# Mutations in a minibinder against a TlpA family protein disulfide reductase

Target, a TlpA family protein disulfide reductase from Gammaproteobacteria: MKLLILIVFMAFWLTGCTQPGDELPGAGQWRVINYWAIWCAPCREEIPELNALDDRTELMVFAVNYDGQNGEALQAQAAEMGITFTLLEQDPGATLGVERPRVLPTTLLVNPQGAVTDTLVGPQTLESLLTVWRGRSER

Starting minibinder (79 residues), the first reference: SLKEETLKILYIMLYIEIKRLITLLKMLYFLRKRIKAAGEGRAGRRKKEEEKKLIKRIKIQIIKVIIVIKLIIFVKNQD

In silico complex, binder last:
Amino acid sequence: MKLLILIVFMAFWLTGCTQPGDELPGAGQWRVINYWAIWCAPCREEIPELNALDDRTELMVFAVNYDGQNGEALQAQAAEMGITFTLLEQDPGATLGVERPRVLPTTLLVNPQGAVTDTLVGPQTLESLLTVWRGRSER
Amino acid sequence: SLKEETLKILYIMLYIEIKRLITLLKMLYFLRKRIKAAGEGRAGRRKKEEEKKLIKRIKIQIIKVIIVIKLIIFVKNQD
């Protein structure tokens, strides 16, 4: 009886802990990875430009919280910042072969094959990102 | 007694499962705020898919809470 209860508890906990791999979504498409934090004023100023990029273009924009926030805290901070693009709960840097940035904001451009083609330090605009992307994607 | 120790563990489990459920419900609240901000464009459609996944997680968590409650009732009814 008691061993069975423990086994049932362990089984239910295990099913609740499984999740898909943490691969970067959007393979086969150009992607923009934006590192941000709640304390970062220039991040807050550029976010409307990134919202527009994600909504108006074929580029998929992803947000990576520099402080490693996840779950409820991540959702609350993203809402406060006005982020409407997709939130990543884990830093994809290891998968992409890049180190954690030292300066915020930092924006990565990732090609359809998953390679980082550009690292842009400092706040970006819709036009600055489109200019870099068009220069890469014409090949 | 052994019954009392088992119930103590089950009440701790119930508390943990309820806290997890509350966390998921708060995540849903903030996600819905971001859906409203995104509108009906491409970003809004992606957020709706995230909402569906989160609702599934909440349903599973509710079932876990119910199971722990049923275990508590079962143990309390034993001699």
């Amino acid at each position: 009886m008691k061993l069975l209860i423990l086994i049932v508890f362990m089984a239910f906990w295990l099913t609740g802990c499984t999740q898909p791999g943490d691969e970067l979504p959007g393979a086969g498409q150009w992607r923009v990875i934006n590192y941000w934090a709640i304390w970062c004023a220039p991040c807050r100023e550029e976010i409307p430009e990134l919202n527009a990029l994600d909504d108006r273009t074929e580029l998929m924009v992803f947000a990576v919280n520099y402080d490693g926030q996840n779950g409820e805290a991540l959702q609350a901070q993203a809402a406060e910042m006005g982020i409407t693009f997709t939130l990543l709960e884990q830093d994809p840097g290891a998968t992409l072969g890049v180190e954690r940035p030292r300066v915020l904001p930092t924006t990565l451009l990732v090609n359809p094959q998953g390679a980082v083609t550009d690292t842009l330090v400092g706040p970006q605009t819709l036009e600055s990102l489109l200019t870099v992307w068009r220069g890469r994607s014409e090949r | 007694s052994l019954k009392e120790e088992t119930l103590k563990i089950l009440y701790i489990m119930l508390y943990i499962e309820i806290k997890r459920l509350i966390t998921l419900l708060k995540m849903l609240y903030f996600l819905r705020k971001r859906i409203k901000a995104a509108g009906e464009g491409r970003a809004g459609r992606r957020k709706k898919e995230e909402e569906k996944k989160l609702i599934k997680r909440i349903k599973i968590q509710i079932i876990k809470v119910i199971i722990v409650i049923k275990l508590i009732i079962f143990v309390k009814n034993q001699d």

All structures and effects reported here were computed from a structural model and remain unverified by experiment.

## E50->D

E50, in the binder's second helix, only grazed T86 in a target loop. Shortening it to aspartate was predicted to weaken binding. The design could not be placed reliably on the target, and so slight an original contact did not explain the loss.

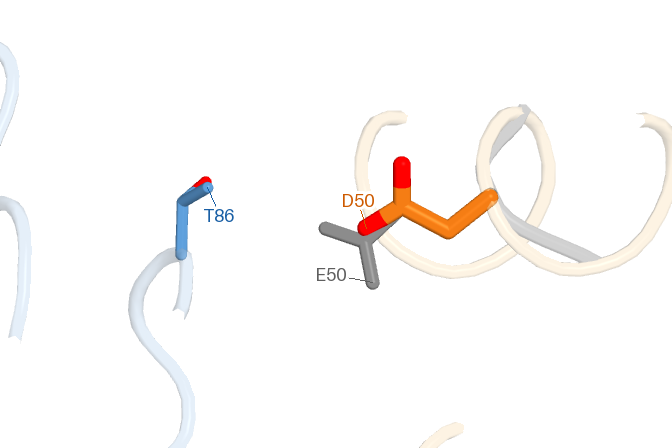
E50->D overlaid on the reference pose near target T86, with the old side chain in gray, the new one in orange and target residues in blue. Here and below, any dashes link polar atoms that lie close in one sampled model; some don't hold up in repeat predictions, and the text doesn't count them.

## K47->G

K47, in the binder's second helix, hydrogen-bonded to the backbone of target loop residues T84 and F85 and lay against F85. With glycine there, the design was predicted to bind worse, and its pose was uncertain. Glycine offers no side chain to cover the loop and tends to loosen helices, either of which could have mattered.

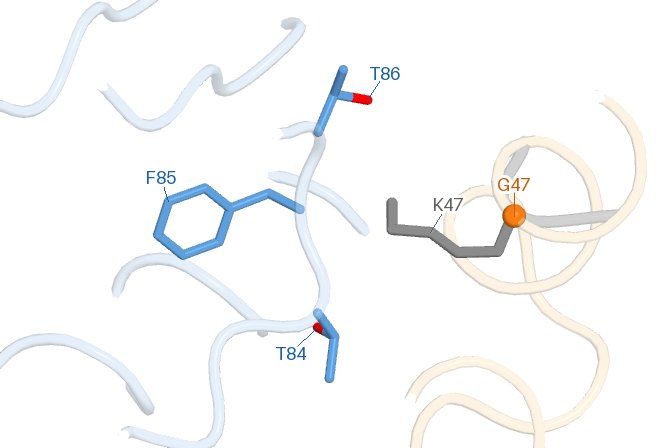
K47->G overlaid on the reference pose, with target T84, F85 and T86.

## A38->H + K47->S

A38, in the binder's first helix, rested on target T84, while K47 engaged T84 and F85. Together, the mutations were predicted to destabilize the complex. No dependable pose emerged. Histidine may have crowded the loop, or serine may have been too small to cover it; the effects could not be separated.

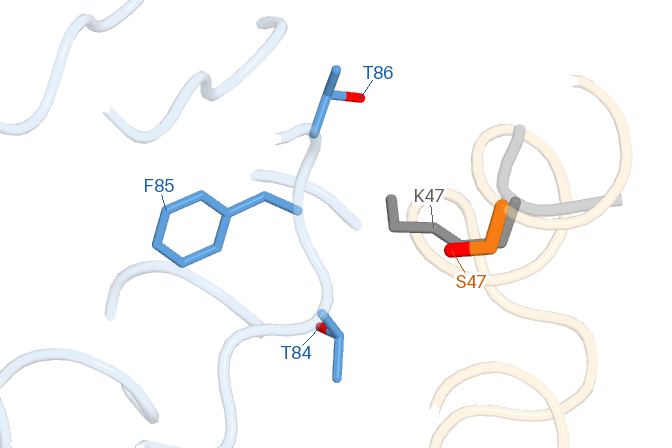
K47->S overlaid on the reference pose, with target T84, F85 and T86.

## F30->Y

The ring of F30, in the binder's first helix, lay on Q75 and A76 of a target helix. Adding a hydroxyl left predicted binding about the same, although the pose was too uncertain to assign contacts. The reference was retained.

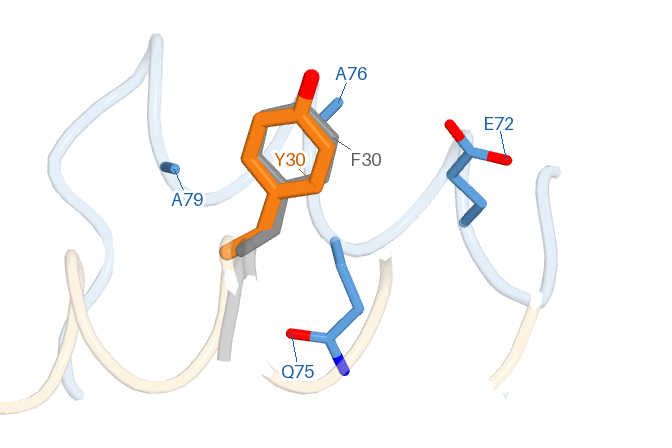
F30->Y with target E72, Q75, A76 and A79.

## R46->Y + F74->K

In the binder's second helix, R46 formed a salt bridge with target D54, whereas F74 had no persistent target contact. The double mutant was predicted to bind worse and lacked a well-defined pose. Tyrosine cannot supply the positive charge that paired with D54, a plausible cause, but F74->K may also have contributed.

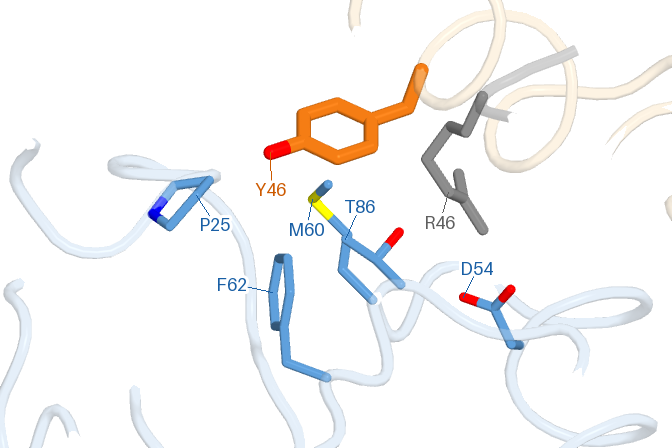
R46->Y with target D54, M60 and nearby residues.

## E17->K + M27->E

Both positions lay in the binder's first helix, E17 against target W13 and M27 against target G71 and E72. The pair was predicted to weaken binding, and the model gave no trustworthy placement. Replacing a nonpolar side chain with an acid beside E72 may have been unfavorable, though the charge reversal at binder position 17 was never tested alone.

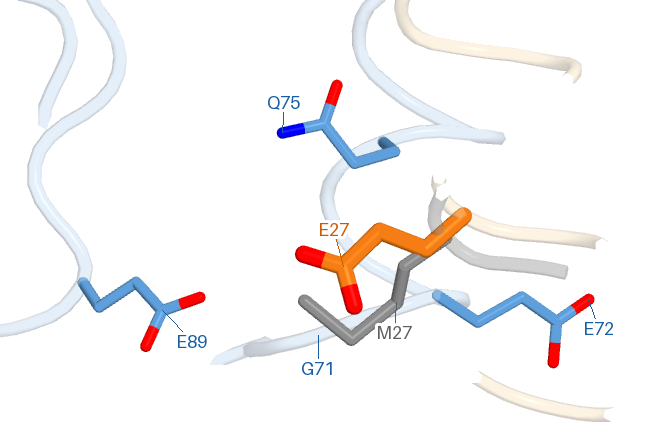
M27->E with target G71, E72, Q75 and E89.

## A37->K + A43->S

Binder A37, in the first helix, brushed target T84, and binder A43, in the second, lightly touched target D54, D55 and T84. These mutations were predicted to stabilize the complex, and the design became the reference. K37 lay against target G82 and T84, while S43 hydrogen-bonded to D54 and, through its backbone, to D55. A longer side chain could reach along the loop, and a small hydroxyl suits an acidic patch, so either mutation may have supplied the gain.

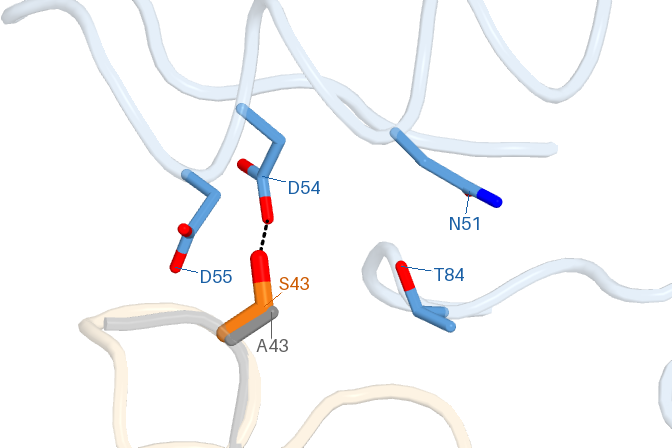
A43->S with target N51, D54, D55 and T84.

## E50->L

Binder E50 still made only marginal contact with target T86. Leucine in its place was predicted to weaken binding greatly, leaving no reliable pose. Since aspartate had also fared poorly, both the length and the charge of glutamate may have mattered, for reasons the interface contacts did not reveal.

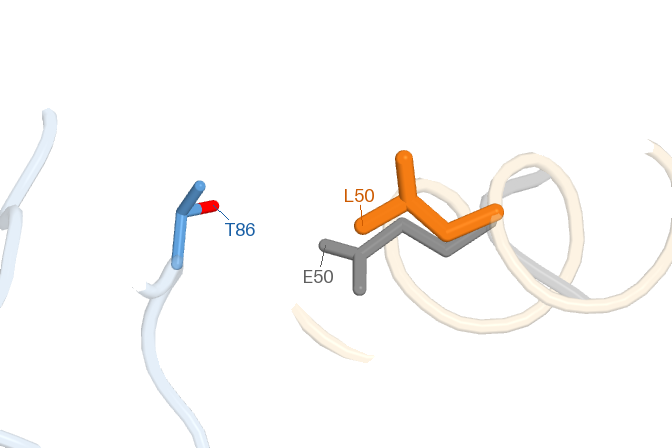
E50->L overlaid on the reference pose near target T86.

## R42->H

R42, in the binder's second helix, hydrogen-bonded through its own backbone to target D55 and also bonded to the backbone of target T57. The histidine design was predicted to bind far worse and could not be positioned with confidence. Shorter and mostly uncharged, histidine probably could not match arginine's reach to T57 or its attraction to this acidic region.

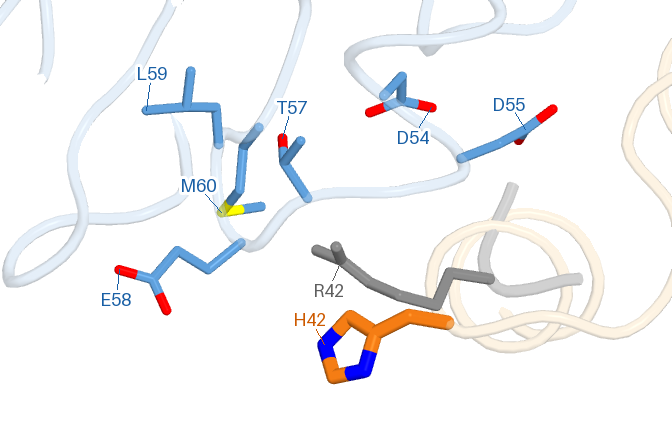
R42->H with target D54, D55, T57, E58 and nearby residues.

## T23->S

T23, in the binder's first helix, barely reached target E72. Serine was predicted to strengthen binding, and the mutation was carried into the new reference. S23 formed a hydrogen bond with E72, perhaps because losing the methyl group freed the hydroxyl to turn toward the carboxylate.

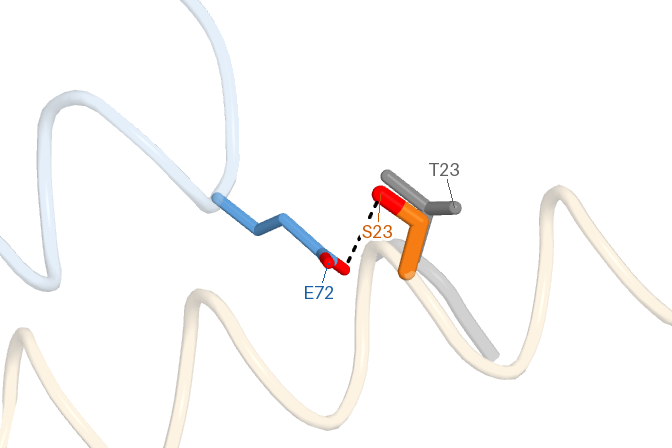
T23->S with target E72.

## F30->Y in the updated reference

Binder F30 now covered target Q75, A76 and A79. Tyrosine was predicted to have little net effect on binding and was not adopted. Y30 covered the same residues, suggesting that the ring provided the packing and the hydroxyl added little. Elsewhere, binder R46 lost a hydrogen bond to the backbone of target D54.

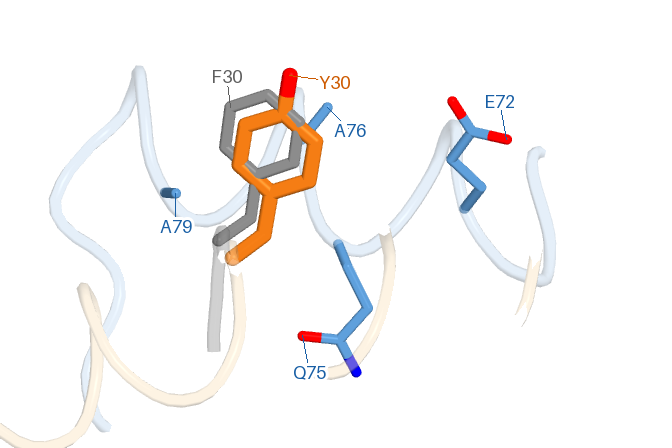
F30->Y with target E72, Q75, A76 and A79.

## M27->N

Binder M27 lay across target G71, E72 and Q75. Asparagine was predicted to destabilize the complex severely, and no clear pose was found. As with the earlier glutamate, a polar group replaced a flexible, nonpolar one, suggesting that this shallow surface favored the cover methionine provided.

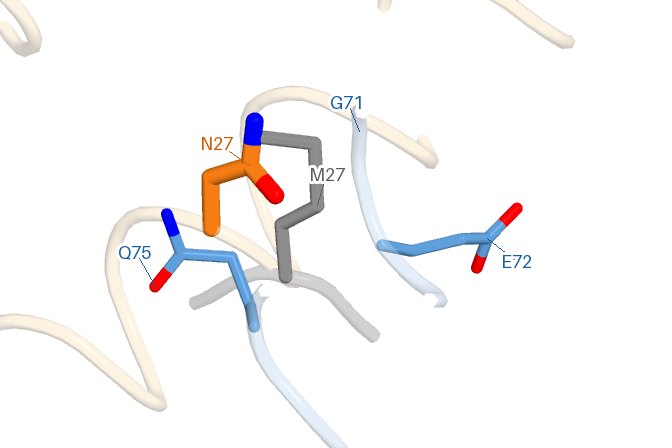
M27->N with target G71, E72 and Q75.

## R34->W

R34, in the binder's first helix, hydrogen-bonded to target Q75 and to the backbone of I83 and F85, while nestling against A78, A79 and L87. With tryptophan, the design was predicted to bind much worse and had no settled placement. A rigid, bulky ring probably could neither fit between the target's helix and loop nor reproduce the hydrogen bonds of the guanidinium group.

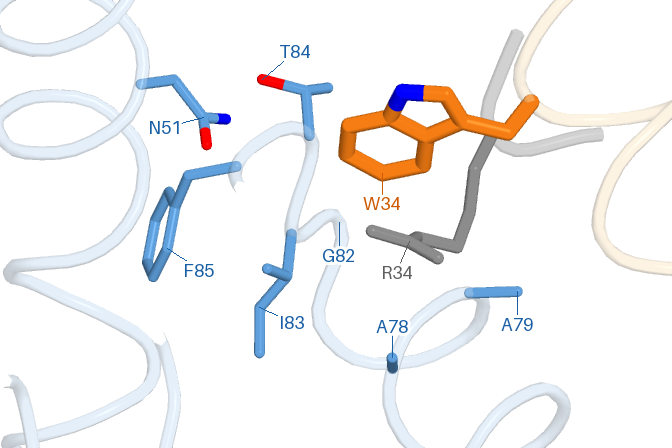
R34->W overlaid on the reference pose, with target A78, A79, I83, F85 and nearby residues.

## K47->L

In the current reference, binder K47 hydrogen-bonded to the backbone of target T84 and leaned on T84 and F85. Leucine was predicted to strengthen binding markedly, and this design became the reference. L47 retained only the packing against T84, while binder S43 gained contact with target D55.

The lysine's hydrogen bonding was thus dispensable here. Given the earlier glycine and serine designs, the position seemed to need a sizable, helix-friendly side chain, and leucine may have covered the loop without the cost of partly burying a charge. The contacts alone did not account for so large a gain.

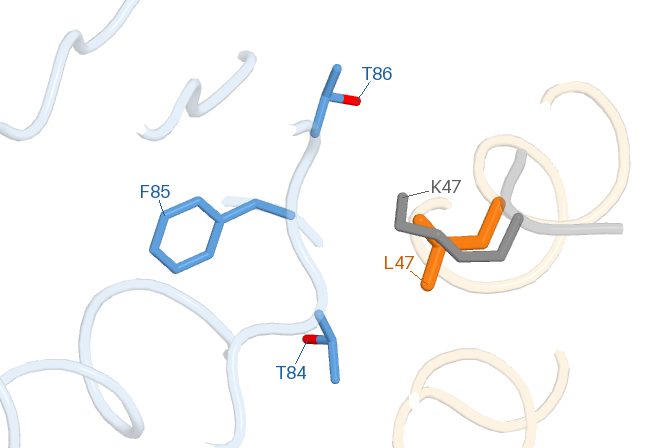
K47->L with target T84, F85 and T86.

## K26->Q

K26, in the binder's first helix, rested against target E72, though the salt bridge of the starting design was no longer present. Predicted binding was essentially unchanged with glutamine, and the reference was kept. Q26 only skimmed E72, implying that neither the charge nor the packing of K26 contributed much.

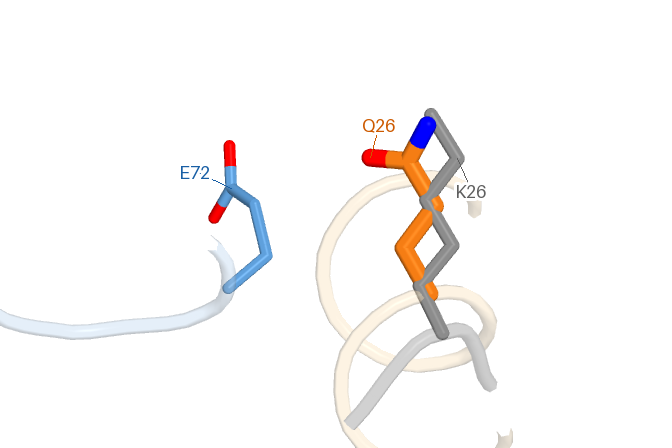
K26->Q with target E72.

## T6->E

T6, near the start of the binder's first helix, made glancing contact with target I7. Glutamate was predicted to be roughly neutral for binding and was not carried forward. E6 lay against target K2 and L6, but these peripheral contacts apparently added little.

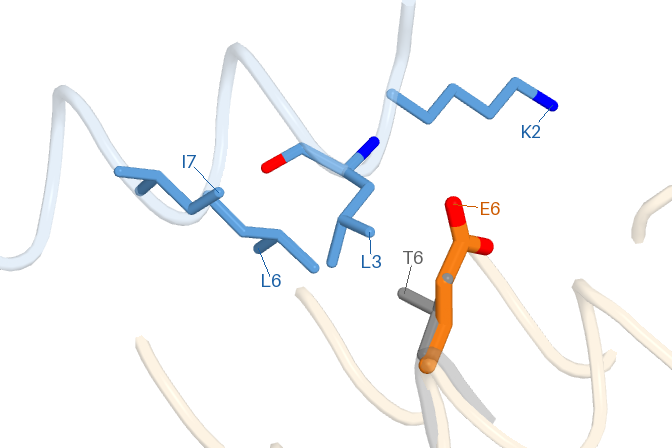
T6->E with target K2, L3, L6 and I7.

## Final design

The best design combined T23->S + A37->K + A43->S + K47->L. It was predicted to bind far better than the starting minibinder, with a confidently modelled interface.

Final sequence: SLKEETLKILYIMLYIEIKRLISLLKMLYFLRKRIKKAGEGRSGRRLKEEEKKLIKRIKIQIIKVIIVIKLIIFVKNQD

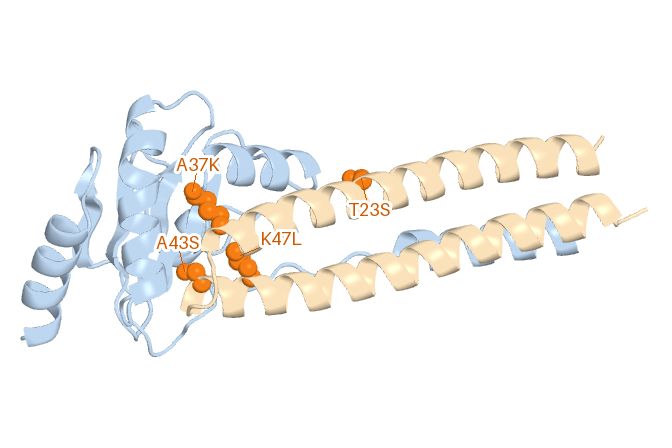
The final complex, with the target in pale blue, the binder in pale orange and side chains that differ from the start as orange spheres.

## What the predictions favored

Along the target helix around E72 to A79, the predictions favored methionine at binder position 27 and an aromatic ring, phenylalanine or tyrosine, at 30. Arginine at 34 tied that helix to the backbone of target I83 and F85. Serine was preferred to threonine at binder position 23, although its hydrogen bond to E72 was not evident in the final model.

The target loop around T84 was best covered by leucine at binder position 47, accompanied by A38 and K37. The acidic patch at target D54 and D55 suited positive charges and hydrogen-bond donors, supplied by binder R42, R46 and S43. Support for K37 and S43 came only from their joint introduction, and R46 was replaced only in a double mutant. Glutamate was favored at binder position 50 despite its slight contact, while positions 6 and 26 tolerated the mutations tried.

The predictions argued against a short polar residue at binder position 27, rings in place of R34 or R42, glycine at 47, and aspartate or leucine at 50. Less certainly, because they came from paired mutations, they disfavored an acid at 27, histidine at 38, tyrosine at 46 and serine at 47.